Reading a minibinder's interface with a histidine kinase

Target sequence: MSTRMTFLRIVLSLLLGASPLSGALFSAPFVGGAAQAQAPKLGNLASFRTIVADSKALLDKNDLPGAKARLKDLETAWDEAEAGLKPRAAADWHTLDKAIDRALTAVRATSPDLGACRSAVDDVVITIDRVAGKP

Starting binder: PSLPELIYRIEDLMKDIRPEAEGVRAGDPEARPTLQRYLRVLRRLLIRMAAVMGDDEDAQDKLIAYGAFLLAHEKEYQ

The target is a histidine kinase from Pseudomonadota, possibly just one domain of it. The site combines a leucine-rich stretch near its N-terminus with charged helices running from Glu75 to Arg108. The binder has 78 residues and three helices.

All structures and binding outcomes here come from computation, with nothing measured. Each mutant is built on the reference, the best design so far, and compared with it. Changed residues always belong to the binder, and the partners they touch belong to the target.

1. Q: Arg43 to Met comes with Ile64 to Val. Arg43 hydrogen-bonds to the backbone of target Leu14 and Leu15, while Ile64 rests against Arg4, Phe7 and Leu8. Is the predicted effect beneficial, detrimental or neutral? A: Strongly detrimental. No reliable complex emerges, and the reference stays. Methionine cannot donate arginine's hydrogen bonds and valine has less reach, so either may be responsible.

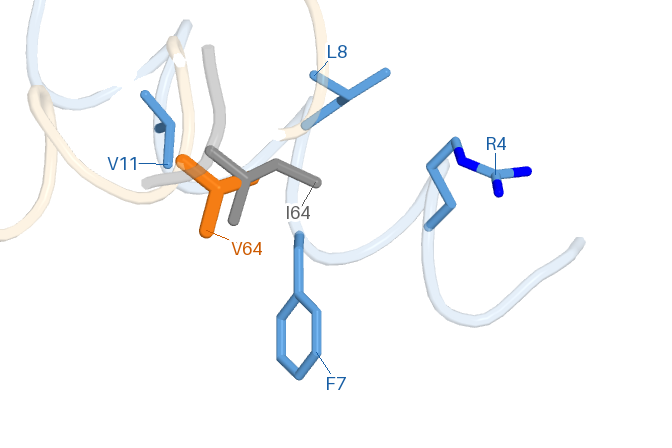
Ile64 to Val, overlaid on the reference pose near Arg4, Phe7 and Leu8, with the old side chain gray, the new one orange and target residues blue. Here and below, any dashes link polar atoms that lie close in one sampled model; the description keeps to bonds found in a majority of the models.

2. Q: Arg9, in the first helix, lies against target Ala83. If we change Arg9 to Tyr, do we lose predicted affinity? A: Yes, it falls sharply, leaving the binder's placement uncertain. A rigid ring may fit poorly where a flexible, positive chain sat beside the target's acidic residues.

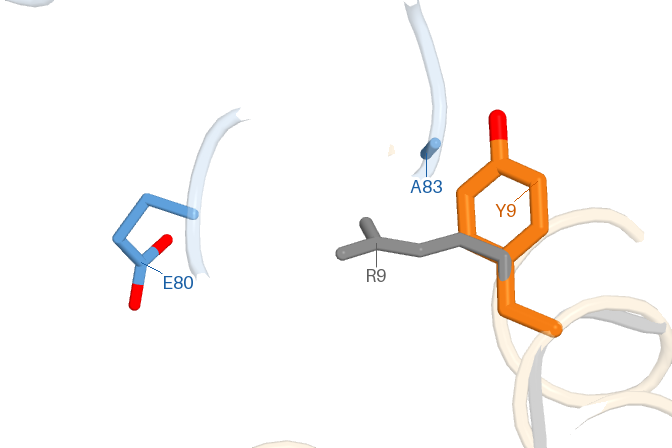
Arg9 to Tyr, overlaid on the reference pose near target Glu80 and Ala83.

3. Q: This mutant combines Val41 to Ile, Arg48 to Glu and Tyr66 to Trp. Val41 touches target Asp79, Arg48 forms a salt bridge with Glu80, and Tyr66 has no stable partner. Is it predicted to bind more strongly or more weakly? A: Far more weakly, with no dependable pose. Glu48 would face a like charge on Glu80, a plausible cause, though the three changes cannot be separated here.

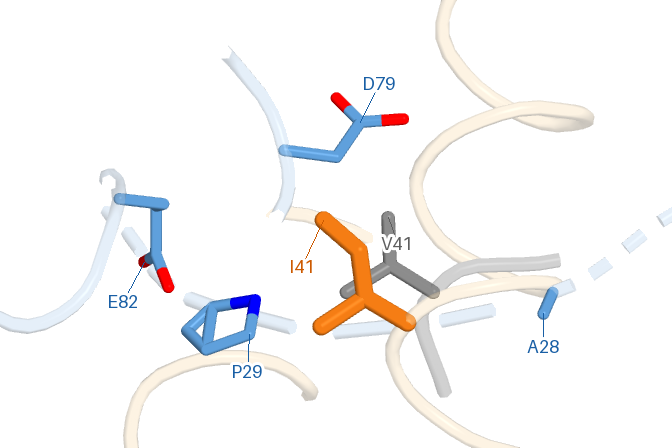
Val41 to Ile, with target Ala28, Pro29, Asp79 and Glu82.

4. Q: Take Asp16 to Trp, Val41 to His and Ile64 to Tyr. Asp16 pairs with target Lys86 and touches His94, Val41 meets Asp79, and Ile64 meets Arg4, Phe7 and Leu8. Does predicted binding drop? A: Yes, steeply, and the model finds no convincing arrangement. Three larger side chains may crowd the interface, and tryptophan cannot keep the salt bridge.

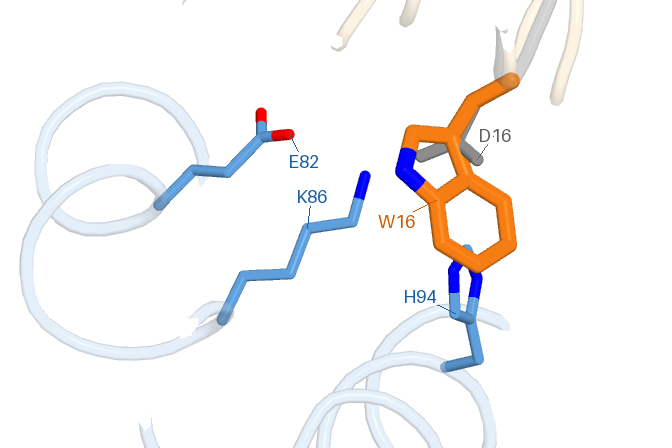
Asp16 to Trp, overlaid on the reference pose near target Glu82, Lys86 and His94.

5. Q: Glu30, in the second helix, forms a salt bridge with target Arg102. With Glu30 to Ile, does the binder retain less predicted affinity? A: Yes, much less, and its pose is unresolved. In this background, a hydrocarbon side chain apparently cannot make up for the lost charge pair.

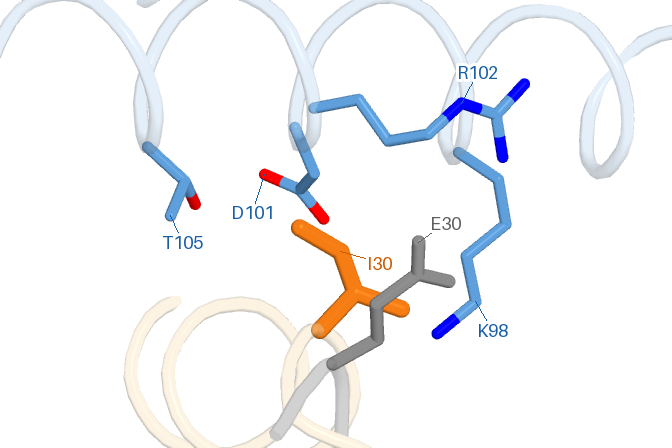
Glu30 to Ile, with target Lys98, Asp101, Arg102 and Thr105.

6. Q: Arg44 forms a salt bridge with target Asp79. True or false: with Arg44 to Val, the binder is expected to bind less well. A: True, by a wide margin, and no trustworthy pose remains. Valine is short and uncharged, so it probably leaves this acidic patch without a useful partner.

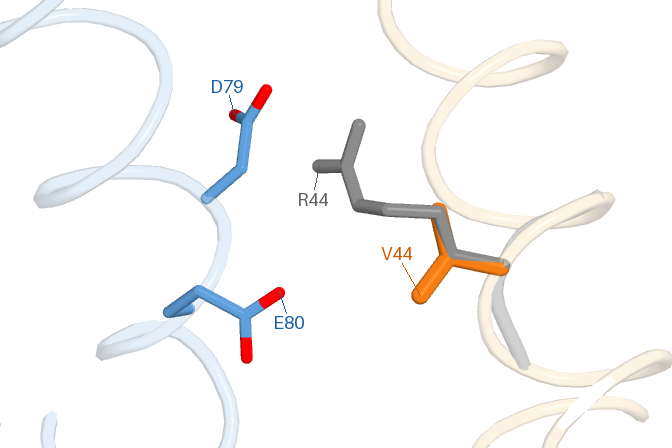
Arg44 to Val, overlaid on the reference pose near target Asp79 and Glu80.

7. Q: Glu20 to Lys is paired with Leu71 to Phe. Glu20 bridges to target Lys98, and Leu71 nestles against Leu14. Which label fits the prediction: beneficial, detrimental or neutral? A: Heavily detrimental, without a credible complex. Lys20 would turn attraction to Lys98 into repulsion, although the bulkier Phe71 could also contribute. The starting design remains the reference.

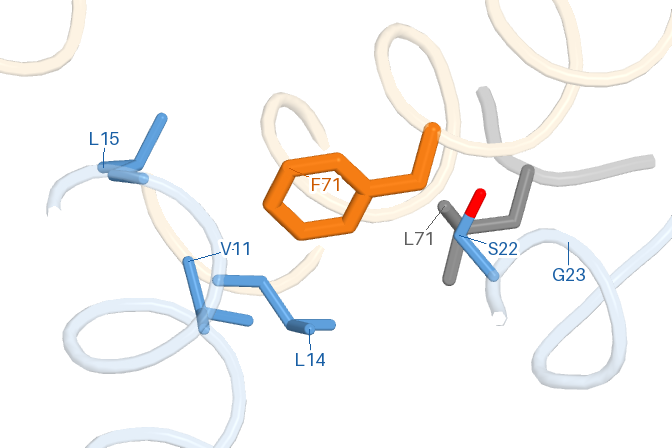
Leu71 to Phe, with target Val11, Leu14 and Leu15.

8. Q: Consider Leu13 to Lys, Glu30 to Ile and Asp55 to Asn. Only Glu30 has a lasting partner, target Arg102. Do we lose predicted affinity? A: No, we gain it, and all three changes enter the reference. The binder shifts, and Lys13 forms a salt bridge with target Glu82, despite nearby Lys86. Ile30 only grazes Asp101, Asn55 has no partner, and binder Tyr38 leaves target Trp93. Since Ile30 alone fared badly, its companions seem to make the difference, with the new bridge the likeliest reason.

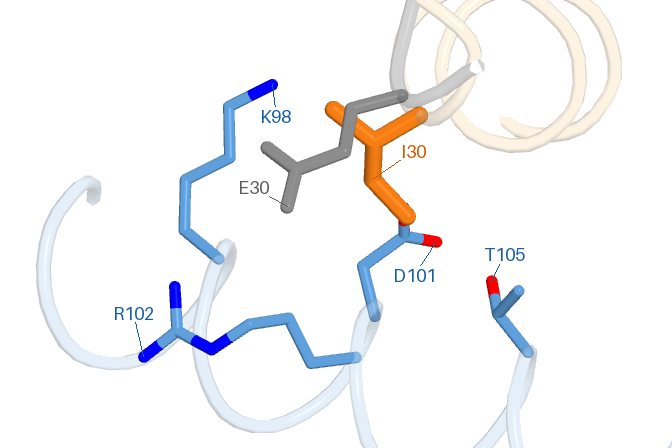
Glu30 to Ile, with target Lys98, Asp101, Arg102 and Thr105.

9. Q: Met53, in the loop before the third helix, touches target Leu8. Does Met53 to Ile give a stronger or a weaker predicted binder? A: A stronger one, which becomes the reference. Ile53 makes no persistent contact, but binder Ile30 now leans on target Arg102. The benefit may be indirect, through the loop's shape, since the local contacts do not explain it.

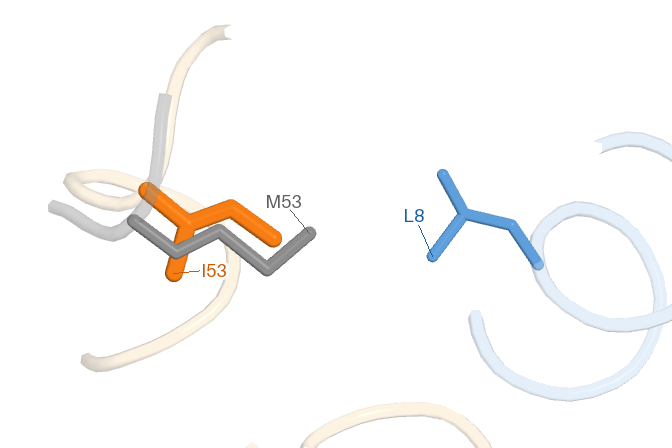
Met53 to Ile, with target Leu8.

10. Q: Leu63 to Tyr and Ala72 to Leu both fall in the third helix. Leu63 touches target Leu8, and Ala72 has no regular partner. Does modelled binding drop? A: No, it climbs, and both changes are kept. Tyr63 settles against target Val11, Leu72 stays off the interface, and binder Ile30 gains target Thr105. The broad ring may suit this hydrophobic stretch, though Leu72 could help by stabilizing the helix.

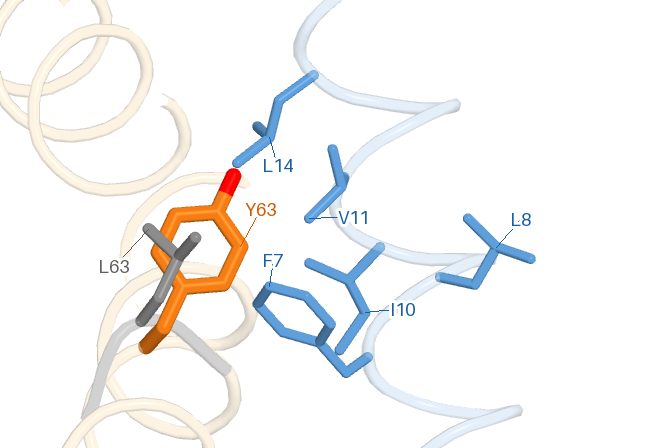
Leu63 to Tyr, with target Phe7, Leu8, Val11 and Leu14.

11. Q: Arg43 now hydrogen-bonds to the backbone of target Leu14. Does the Arg43 to Asn mutant retain less predicted affinity? A: Yes, far less, so it is dropped. Asn43 reaches no partner, the binder moves, and its Ile30 loses target Lys98, Asp101 and Thr105. Together with the earlier methionine mutant, this suggests that the position benefits from both length and a polar tip.

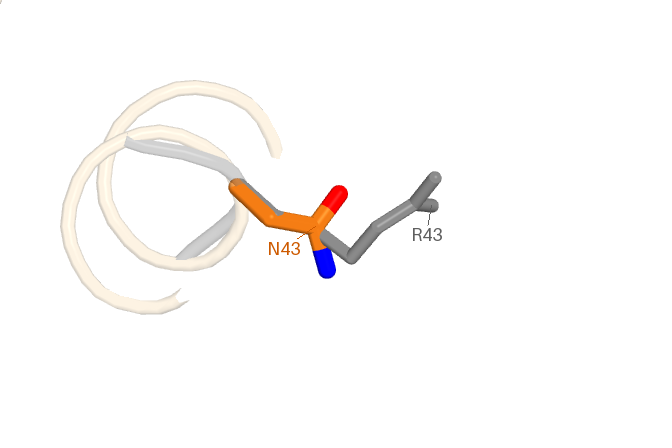
Arg43 to Asn, with the reference overlaid on the new pose and no target residue near enough to draw.

12. Q: Glu57 forms a salt bridge with target Arg4, which Asp61 just brushes. True or false: with Glu57 to Pro and Asp61 to Glu, predicted binding weakens. A: True, though less drastically than in the previous mutant, and the reference stands. Neither new residue holds the target, the pose moves, and binder Ile30 loses target Lys98 and Thr105. Removing the bridge to Arg4 may loosen this end of the interface.

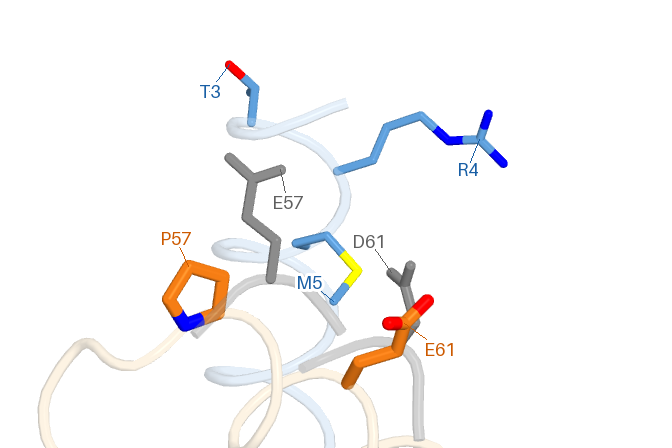
Glu57 to Pro and Asp61 to Glu, with target Thr3, Arg4 and Met5.

13. Q: This mutant carries Pro1 to Asn, Leu46 to Ala and Leu71 to Pro. Of these, only Leu71 now has a consistent partner, target Leu14. Is the predicted effect beneficial, detrimental or neutral? A: Severely detrimental, so none is kept. No new residue engages the target. The binder shifts, bringing its Met14 onto target Leu15 and its Arg37 against Asp101, while Ile30 loses Lys98, Asp101 and Arg102. Proline may break the third helix, and alanine may weaken the binder's own packing.

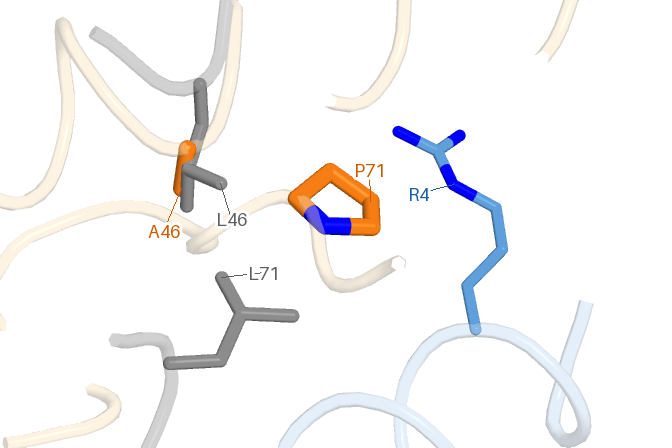
Leu71 to Pro and Leu46 to Ala, with the reference overlaid on the new pose near target Arg4.

14. Q: Tyr66 makes no sustained contact with the target. If we change Tyr66 to Trp alone, do we lose predicted affinity? A: Yes, a great deal, and the change is discarded. Trp66 also has no partner, yet the pose shifts. Binder Lys13, Ile47 and Ala50 gain packing against target Glu82, Leu16 and Leu12, respectively, while Ile30 loses Lys98, Asp101 and Arg102. The larger ring may disturb how the binder's helices fit together, which could also have affected mutant 3.

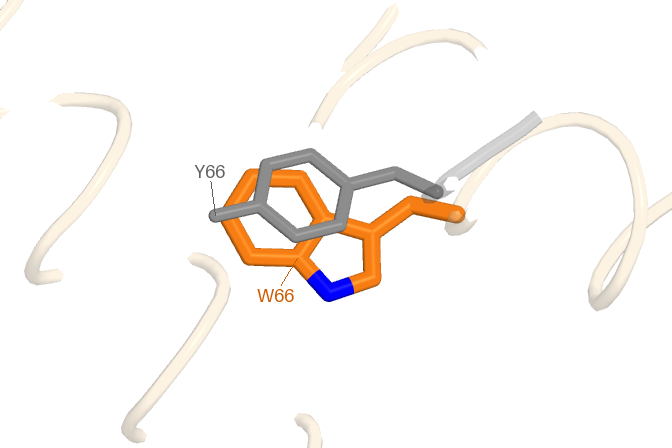
Tyr66 to Trp, with the reference overlaid on the new pose and no target residue close enough to show.

15. Q: Take Ile30 to Val, Arg37 to Gln and Arg44 to Ile. Ile30 covers target Lys98, Asp101, Arg102 and Thr105. Arg37 bridges to Asp79, Asp97 and Asp101, and Arg44 now touches Leu21. Is the predicted binder stronger or weaker? A: Much weaker, with no settled pose, and the reference is unchanged. Valine offers less surface and two positive charges vanish near an acidic patch. Blame cannot be assigned, although Ile44 echoes the poor showing of Val44.

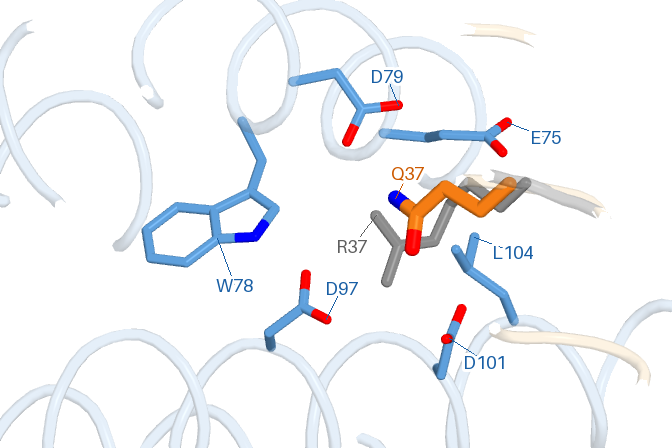
Arg37 to Gln, overlaid on the reference pose near target Glu75, Asp79, Asp97 and Asp101.

16. Q: Pro19 to Val accompanies Arg37 to His. Pro19 has no fixed partner, while Arg37 touches target Glu75 and bridges to Asp79, Asp97 and Asp101. Does predicted binding drop? A: No, it rises, and both changes are kept. His37 lies against Glu75, Asp79 and Asp101, hydrogen-bonding to both aspartates. As the pose adjusts, binder Thr34 trades its hydrogen bond to target Lys98 for packing, and Ile30 loses Thr105. Salt bridges thus appear dispensable at position 37. Val19 has no target contact, but replacing proline may steady the first helix, so the credit is unresolved.

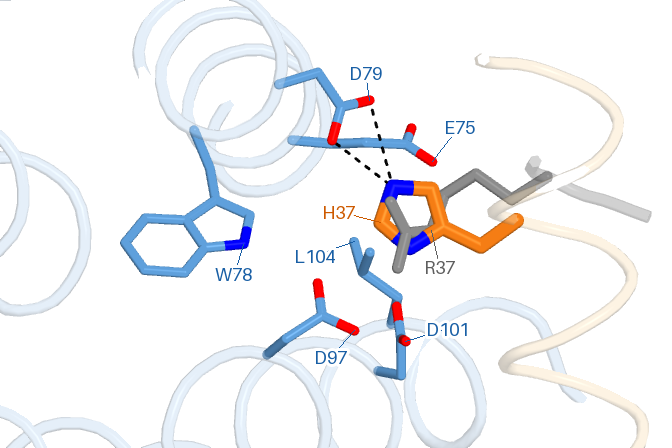
Arg37 to His, with target Glu75, Asp79, Asp97 and Asp101.

Mutant 16 is the best design overall, with a confidently modelled interface and far better predicted binding than the start. It carries Leu13 to Lys, Pro19 to Val, Glu30 to Ile, Arg37 to His, Met53 to Ile, Asp55 to Asn, Leu63 to Tyr and Ala72 to Leu.

Final binder: PSLPELIYRIEDKMKDIRVEAEGVRAGDPIARPTLQHYLRVLRRLLIRMAAVIGNDEDAQDKYIAYGAFLLLHEKEYQ

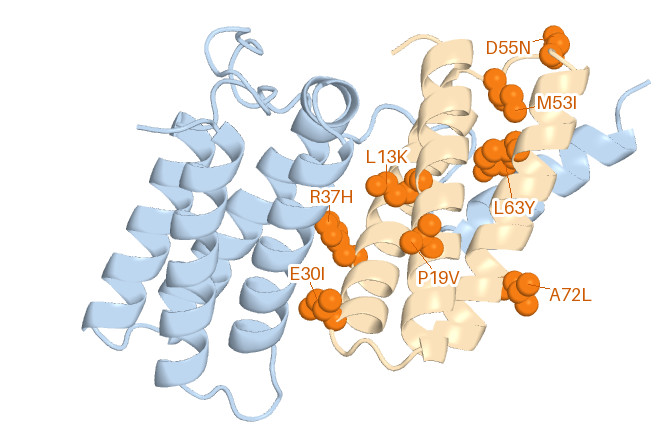
The whole final complex, with the target pale blue, the binder pale orange and side chains that differ from the start as orange spheres.

For this target, the predictions favor matched charges along the polar helices. Binder Lys13, Arg40, Arg44 and Arg48 meet target Glu82, Glu75, Asp79 and Glu80, respectively, while binder Asp12 and Asp16 meet Lys86, and Glu20 meets Lys98. Binder His37 and Tyr38 supply hydrogen-bonding rings among the target's aspartates. Isoleucine at position 30 fits against target Lys98, Asp101 and Arg102, but is favored only alongside other changes.

On the leucine-rich stretch, the predictions favor substantial packing surfaces: binder Tyr63 on target Arg9 and Leu12, Ile64 on Met5 and Leu8, and Leu71 on Leu15. They also favor keeping the binder's long Arg9 and Arg43, which end up against target Ala83 and Leu16. They disfavor short hydrophobic residues at position 44 and tryptophan at 66, even though that position lies off the interface. Less certainly, because these changes came in groups, they disfavor charge reversals at 20 and 48 and proline at 57 or 71.